# Reading a Binding Interface Edit by Edit: A Minibinder Against the Arginine Repressor

The target is the arginine repressor, a bacterial protein that regulates arginine metabolism genes; the sequence shown may be only one domain of it. The binder is a minibinder of 66 residues. Everything said here about structure and about binding is the output of computation, and none of it has been measured.

Target sequence: MRKADRHLLIKQIIEEFPIRTQEDLLTRLGDYQVTATQATISRDIRDLKIVKVPDADGLPRFVLFHGEDDDETKNEEEQRLIRMIEEIVLKVERVHFLTIIGTLPDNAHLFASILDDIKPPHMLSTIAGFDTVIVLSESEEDAKKIELYFKEHLLH

Starting binder sequence: DDYYNSLDIEVYKDKKGKVTVDVWVNYYLYVYDFDNSEEAEKLIEFYLSKYSGFKNIKVEYFKIPQ

This is the structural model for those sequences.
Amino acid sequence: MRKADRHLLIKQIIEEFPIRTQEDLLTRLGDYQVTATQATISRDIRDLKIVKVPDADGLPRFVLFHGEDDDETKNEEEQRLIRMIEEIVLKVERVHFLTIIGTLPDNAHLFASILDDIKPPHMLSTIAGFDTVIVLSESEEDAKKIELYFKEHLLH
Amino acid sequence: DDYYNSLDIEVYKDKKGKVTVDVWVNYYLYVYDFDNSEEAEKLIEFYLSKYSGFKNIKVEYFKIPQ
Repeated sequence: MRKADRHLLIKQIIEEFPIRTQEDLLTRLGDYQVTATQATISRDIRDLKIVKVPDADGLPRFVLFHGEDDDETKNEEEQRLIRMIEEIVLKVERVHFLTIIGTLPDNAHLFASILDDIKPPHMLSTIAGFDTVIVLSESEEDAKKIELYFKEHLLH
Repeated sequence: DDYYNSLDIEVYKDKKGKVTVDVWVNYYLYVYDFDNSEEAEKLIEFYLSKYSGFKNIKVEYFKIPQ
């Protein structure tokens, strides 16, 4: 099955059923005769930006993180970025018009994806490696603003 | 709330000895892949130390059916 088709089905399943664990999701995928390795499903959940939040009963449930439809959603995206800086960013350095962000292993591409979704001011583009994100700015002045933003949240 | 300040680590090992570690920090998932359990345990120790003050900490190990 193609990745895009599997992602669509995962979205449908978590919206239709109270999926609380990866095992629940794998079981439901099996009902549609879809098989995937557990590692593939973990990456799908991460790439779809699915989060695990308490439902009305206080039990955890997989939900889509929806980032761009209203003001409350935009605030949630910024809060997500701030939390991610606190959780996985290890250091921030600037060289001329480049801001270099060190992350925990395997998390640079996720961080860059969040940045690209939010499109903070003074950022032209990003490049992500295994544990490093490079943020390109149009000028050294813009890069200093980016550097300051990340450093402020790293120290809080 | 009980889900805030929670660290939930889920460890999946396949038949080849490869390990996937899913780390839920509060609501958010971070995924790590390793070729062996030794490297996975180092990551787990890192997270347990980093978030030792969280109220809800859980580590679960799973066998992946083939």

Start with the site. The target offers a helix running through Gln38, Ala39, Ser42, Arg43, Ile45 and Arg46, then a strand, Ile50 to Pro54, with Phe62 close by. A second helix contributes Arg80, Arg83, Met84, Glu87 and Ile88, and a loop adds Leu104 and Asn107. So the surface mixes greasy patches with both positive and negative charges. The starting binder meets it mostly with its strands, which carry many tyrosines.

Each step below edits the best design so far, which we call the parent. Try to guess each outcome before reading past the edit.

Step 1. The edits are Tyr3Ala, Leu29Tyr and Asp33Arg. Taken together, they give a variant that may well bind the target far less tightly than the parent, by prediction. The parent stays. In it, binder Tyr3 only grazes the target's Pro54, Leu29 sits against Ile45 and Arg46, and Asp33 forms a salt bridge with Arg43. The variant gets no reliable modelled placement, so there are no new contacts to read. Asp33Arg would set a positive charge near a positive Arg43, a likely problem, but three edits came together and none can be singled out.

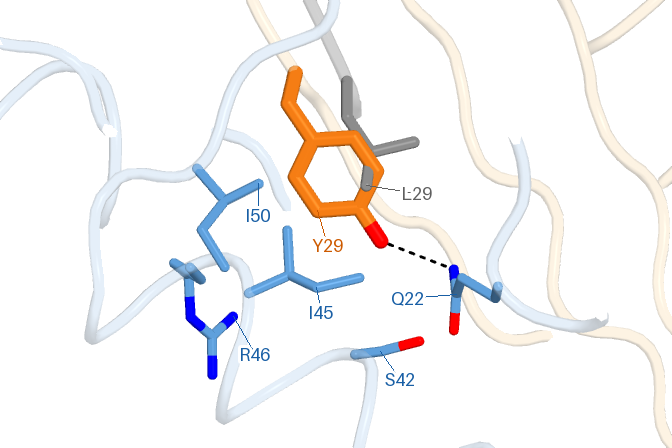
Leu29Tyr in close-up, with the old side chain in gray, the new one in orange and target residues including Ile45 and Arg46 in blue. Here and below, any dashes link polar atoms that lie close in one sampled model; the text counts only contacts that most of the models share.

Step 2. The edit is Tyr30Phe, on a central strand of the binder. If you make it in this binder, predicted binding to the target goes down. The parent is kept. Tyr30 hydrogen-bonds to the target's Arg80 and Glu87 and rests on Met84, Glu87, Ile88 and Leu110. Phe30 keeps only Met84 and Glu87. Phenylalanine lacks the hydroxyl, so the lost hydrogen bonds may account for the drop in this parent. Binder Tyr51 picks up a hydrogen bond to Glu87, without making up the difference.

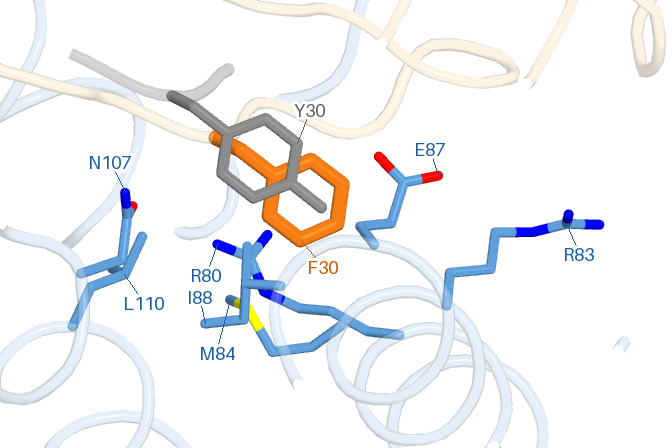
Tyr30Phe in close-up, with target residues including Arg80, Met84 and Glu87.

Step 3. The edits are Tyr3Asn, Tyr32Glu and Tyr47Phe. Mutant Tyr3Asn, Tyr32Glu, Tyr47Phe; the target binding is predicted to be greatly diminished. We return to the same parent. There, Tyr32 hydrogen-bonds to the target's Asn107, while Tyr3 and Tyr47 make only slight contact, with Pro54 and Leu104. The model finds no trustworthy placement for the variant. Tyr32Glu swaps an aromatic ring for a negative charge, which may be costly, but the trial doesn't separate it from its two companions.

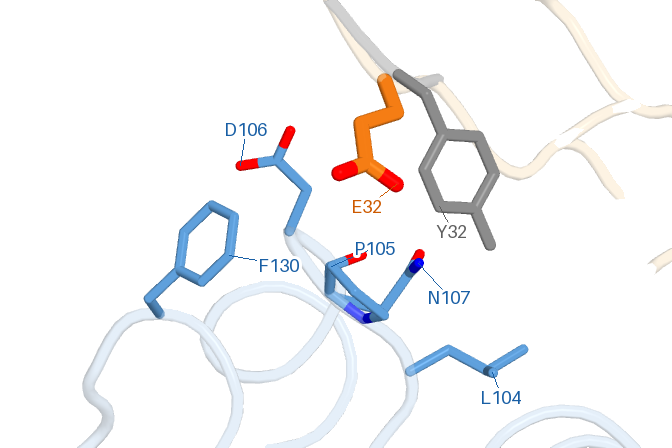
Tyr32Glu, with the variant laid onto the earlier design's pose, beside target residues including Leu104, Asp106 and Asn107.

Step 4. The edit is Asp22Leu, on the binder's second strand. Introduced into this binder, it is a large setback for binding, according to the prediction. The parent remains. Asp22 hydrogen-bonds to the target's Gln22 and Ser42, two polar residues. Leucine can't form those bonds with its side chain, and the modelled complex is no longer dependable. The likely reason is that a greasy residue has replaced a polar one among polar partners.

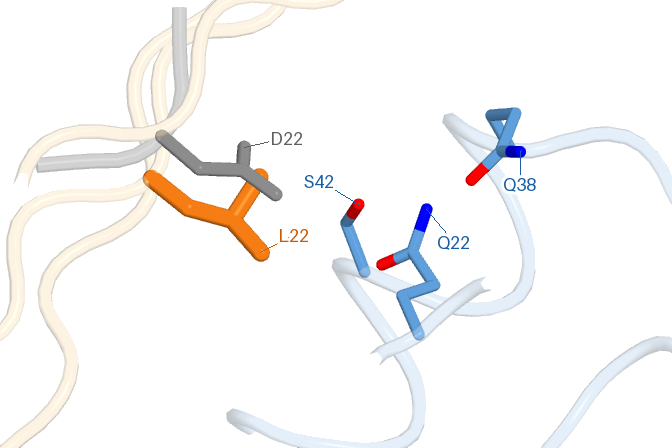
Asp22Leu in close-up, with the target's Gln22, Gln38 and Ser42.

Step 5. The edit is Thr20Leu, on the same strand. The entry for Thr20Leu lists its predicted effect on binding as favorable. This variant becomes the new parent. Thr20 has little more than passing contact with the target's Ala39 and Ser42, whereas Leu20 lies against Gln38 and Ala39. Leucine is larger and more hydrophobic, so it probably covers this part of the helix better. Binder Tyr28 also gains a hydrogen bond to Arg83.

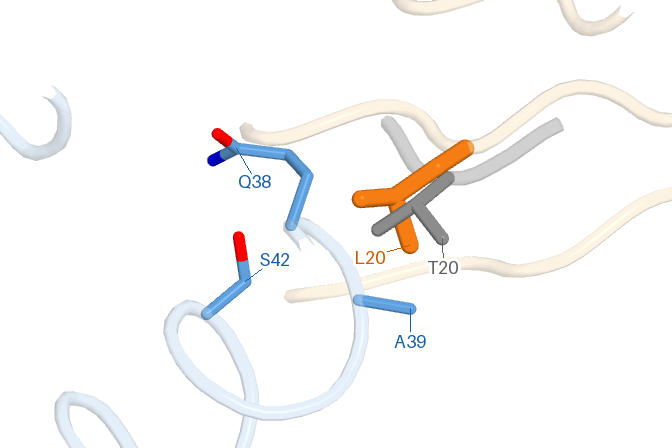
Thr20Leu in close-up, with the target's Gln38, Ala39 and Ser42.

Step 6. The edits are Leu20Ser, Val25Lys and Tyr30Ile. Taken together, they make a variant that may well bind the target far less tightly than the parent, by prediction. The parent is unchanged. Ser20 now just brushes the target's Gln38. Lys25 does gain a salt bridge with Glu87, but Ile30 gives up every contact Tyr30 had on the second helix and touches Asn107 instead. A new salt bridge evidently doesn't rescue the set. The loss may come from the shrunken side chains at 20 and 30, though the edits aren't tested apart.

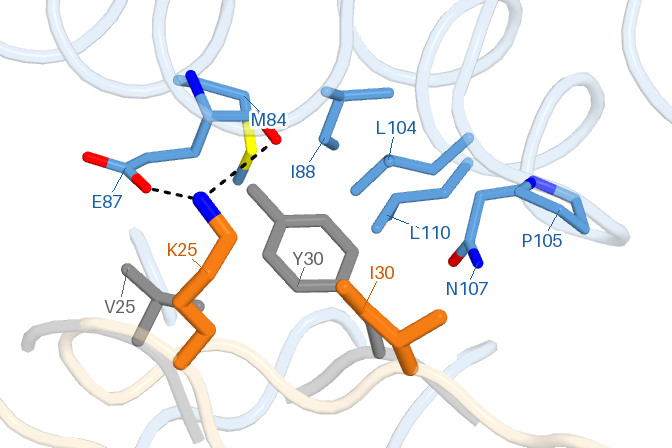
Tyr30Ile and Val25Lys in close-up, with target residues including Met84, Glu87 and Asn107.

Step 7. The edits are Asp8Asn, Asp22Glu and Lys50Asn. If you make all three in this binder, predicted binding to the target goes down sharply. The parent carries on. In it, Asp8 forms a salt bridge with the target's Lys52, Asp22 hydrogen-bonds to Gln22 and Ser42, and Lys50 lightly touches Glu86 and Glu87. The variant's pose is not reliable. Asp8Asn removes the negative charge facing Lys52, a plausible cost, but the blame can't be divided among the three.

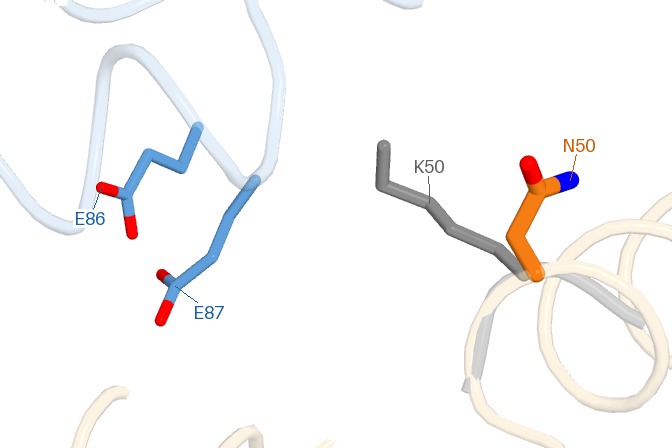
Lys50Asn, with the variant laid onto the earlier design's pose, beside the target's Glu86 and Glu87.

Step 8. The edit is Tyr28Arg, on the third strand. Mutant Tyr28Arg; the target binding is strongly diminished in the prediction. The parent is retained. Tyr28 rests on the target's Val51, Arg80 and Arg83 and hydrogen-bonds to Arg83. Arg28 drops all of these for a salt bridge with Glu87, and the whole modelled pose shifts. The loss of the aromatic ring is the probable cause. Elsewhere, Tyr30 loses its hydrogen bond to Arg80.

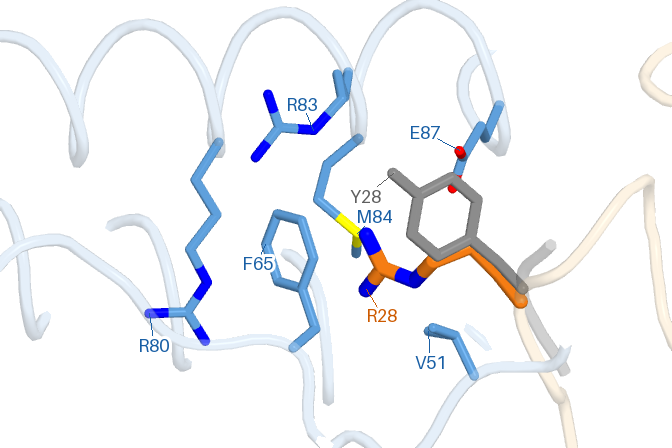
Tyr28Arg in close-up, with target residues including Val51, Arg80, Arg83 and Glu87.

Step 9. The edit is Trp24Ser, on the second strand. Introduced into this binder, it is predicted to be a severe setback for binding. The parent holds. Trp24 spreads over the target's Ile45, Val51, Lys52 and Phe62, a largely hydrophobic patch. With serine there, the model no longer gives a convincing complex. Serine is small and polar, so it most likely leaves that patch uncovered.

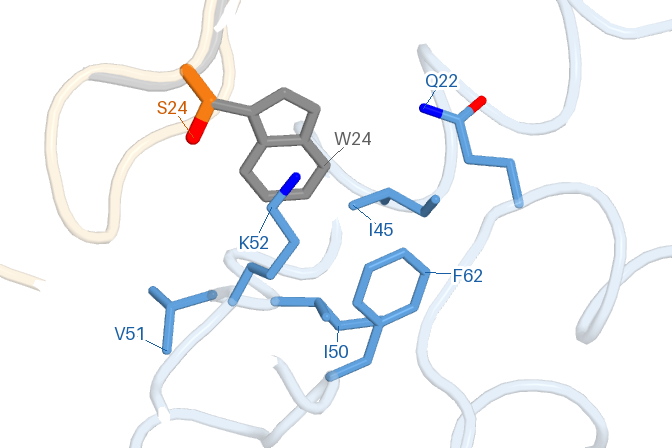
Trp24Ser, with the variant laid onto the earlier design's pose, beside target residues including Ile45, Val51 and Phe62.

Step 10. The edit is Tyr27Pro, in a loop of the binder. The entry for Tyr27Pro lists its effect on binding as favorable, again as a prediction. It becomes the new parent. Tyr27 contacts the target's Lys52, Val53 and Pro54 and shares a backbone-to-backbone hydrogen bond with Lys52. Pro27 keeps that bond and the contact with Val53. Meanwhile binder Tyr3 moves into use, hydrogen-bonding to the backbone of Lys52 and resting on Lys52 and Pro60. Perhaps the smaller proline makes room for Tyr3, though some other contacts are lost.

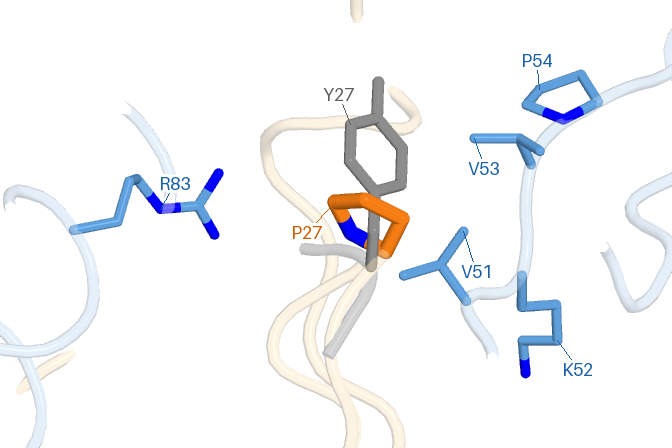
Tyr27Pro in close-up, with target residues including Lys52, Val53 and Pro54.

Step 11. The edit is Tyr28Gln. Taken alone, the Tyr28Gln variant may well bind the target far less tightly than the parent, by prediction. The parent stands. Tyr28 sits against the target's Val51, Arg80 and Arg83, and Gln28 holds on to Arg80 only. Glutamine is uncharged, so charge can't be the whole story at this position; the missing aromatic ring fits both this edit and Tyr28Arg. The salt bridge from Asp8 to Lys52 disappears too.

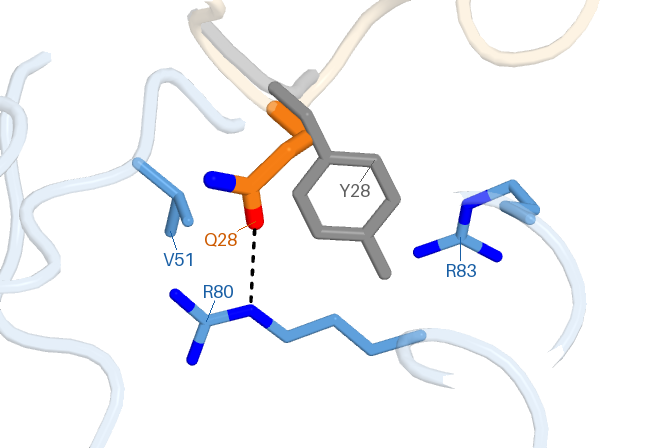
Tyr28Gln in close-up, with the target's Val51, Arg80 and Arg83.

Step 12. The edits are Tyr4Phe, Val31Gln and Asp33Tyr. If you make them together in this binder, predicted binding to the target goes down by a large margin. The parent is kept. Gln31 adds hydrogen bonds to Ser42 of the target while still covering Ser42 and Arg46. Tyr33 still touches Arg43 but has lost the salt bridge Asp33 made with it, and Phe4 changes little. The lost charge pair may matter, yet several contacts are gained, so the contacts don't fully explain the size of the drop.

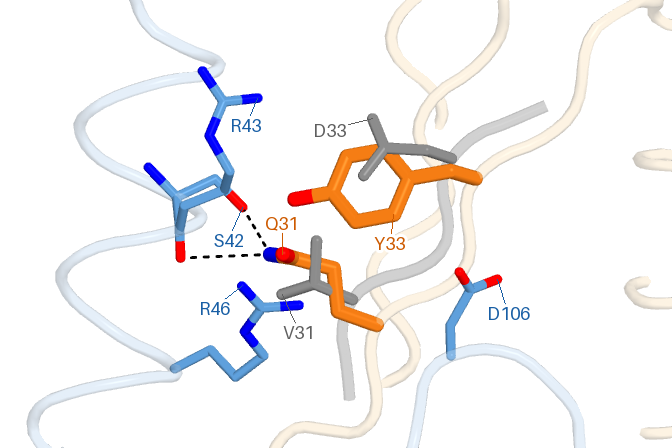
Val31Gln and Asp33Tyr in close-up, with the target's Ser42, Arg43, Arg46 and Asp106.

Step 13. The edit is Tyr30Phe, seen before but now in a different parent. Mutant Tyr30Phe; the target binding is preserved, as far as the prediction can tell. With no gain, the parent doesn't change. The hydrogen bonds to Arg80 and Glu87 go, as before, but Phe30 now rests on Arg83, Met84, Glu87 and Ile88 of the target. That wider contact may offset the lost hydroxyl. The same edit can score differently once its surroundings change.

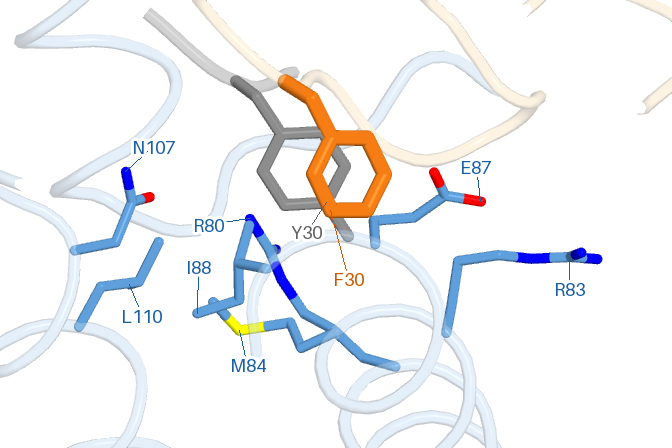
Tyr30Phe in the later parent, in close-up, with target residues including Arg83, Met84, Glu87 and Ile88.

Step 14. The edit is Tyr32Lys. Introduced into this binder, it is a large setback for binding, in the model's estimate. The parent stays in place. Tyr32 covers the target's Leu104, Pro105 and Asn107 and hydrogen-bonds to Asn107. Lys32 keeps Leu104 and hydrogen-bonds to the backbone of Glu87 instead. Swapping a broad aromatic ring for a flexible charged chain is the likely cost.

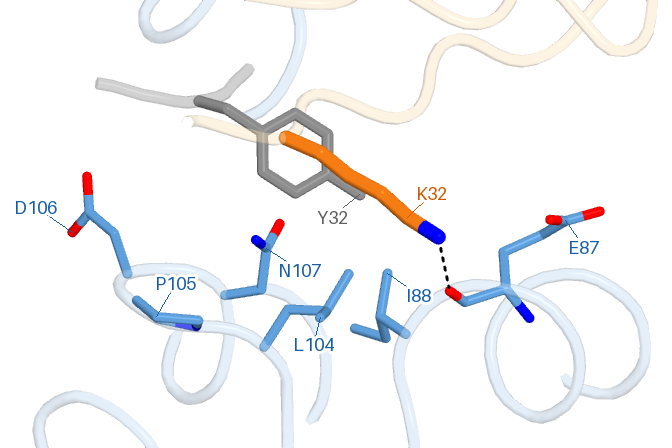
Tyr32Lys in close-up, with target residues including Glu87, Leu104, Pro105 and Asn107.

Step 15. The edit is Tyr30Lys. The entry for Tyr30Lys lists its predicted effect on binding as strongly unfavorable. The parent is untouched. Of Tyr30's partners on the target, Lys30 keeps only Glu87, losing contact with Met84, Ile88 and Leu110 and the hydrogen bond to Arg80. Phenylalanine was tolerated here in this same parent, which suggests that the aromatic ring matters more than the hydroxyl.

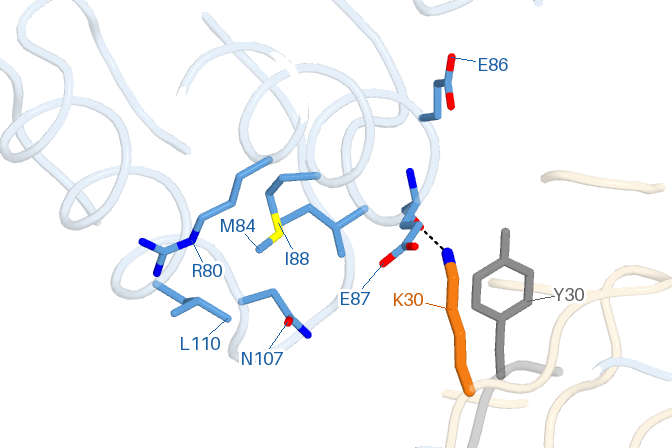
Tyr30Lys in close-up, with target residues including Arg80, Met84, Glu87 and Ile88.

Step 16. The edit is Tyr47Lys, on the binder's helix. Taken alone, the Tyr47Lys variant may well bind the target about as tightly as the parent, by prediction. The parent is not replaced. Tyr47 rests on the target's Leu104, while Lys47 gives that up for a salt bridge with Glu87. One favorable contact seems to be traded for another, since opposite charges attract.

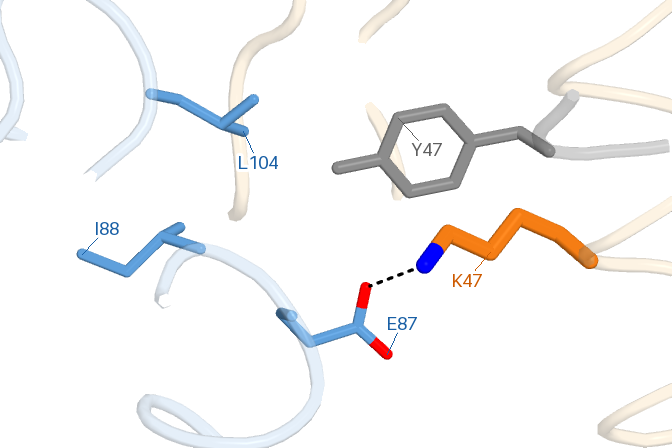
Tyr47Lys in close-up, with the target's Glu87, Ile88 and Leu104.

Step 17. The edits are Leu29Phe, Tyr47Lys and Ile64Val. If you make these three in this binder, predicted binding to the target goes up. The variant becomes the new parent. Phe29 reaches Ser42, Ile45 and Arg46 of the target, where Leu29 touched only Ile45. Lys47 again pairs with Glu87, and position 64 has no steady contact before or after. Tyr47Lys alone was neutral, so the larger, aromatic Phe29 is a reasonable candidate for the gain, though it was never tested by itself.

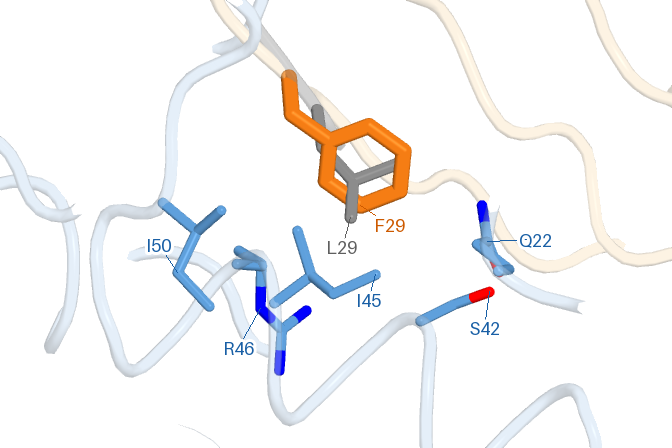
Leu29Phe in close-up, with target residues including Ser42, Ile45 and Arg46.

That last variant is the overall best, and it is predicted to bind far better than the starting design. It carries Thr20Leu, Tyr27Pro, Leu29Phe, Tyr47Lys and Ile64Val.

Final binder sequence: DDYYNSLDIEVYKDKKGKVLVDVWVNPYFYVYDFDNSEEAEKLIEFKLSKYSGFKNIKVEYFKVPQ

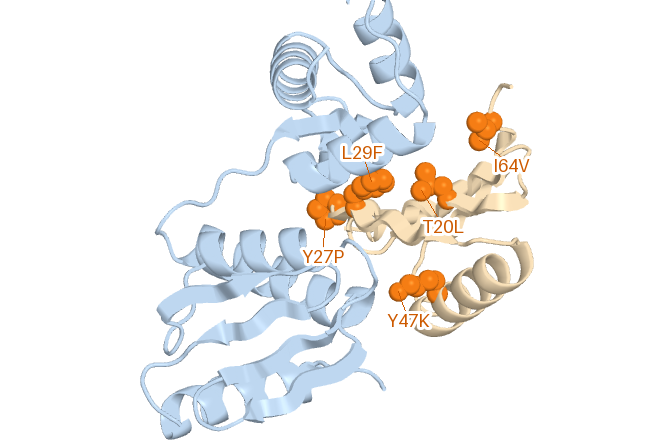
The whole final complex, with the target in pale blue, the binder in pale orange and the side chains that differ from the start as orange spheres.

What does this target want from a binder? The predictions favor aromatic side chains at the heart of the interface. Trp24 covers Val51, Lys52 and Phe62, and serine there is heavily penalized. Tyr28 lies over Val51, Arg80 and Arg83, and neither arginine nor glutamine replaces it. Position 30 needs a ring against Met84 and Glu87: phenylalanine ranges from worse to neutral depending on the parent, while lysine fails badly. Tyr32 should also stay aromatic, since lysine alone is costly there.

Around that core, the predictions favor a hydrophobic residue at 20, against Ala39, and a proline at 27, which goes with Tyr3 settling onto Lys52 and Pro60. Phenylalanine at 29 looks promising but is unproven on its own. At 47, tyrosine and lysine appear interchangeable.

Polar positions need matching partners. Asp22 suits Gln22 and Ser42, and leucine there is strongly disfavored. Keeping Asp8 opposite Lys52 and Asp33 opposite Arg43 seems prudent, though both were changed only alongside other edits. What to avoid, then, is trading a central aromatic for a charged or small polar side chain, even when the newcomer finds a salt bridge with Glu87.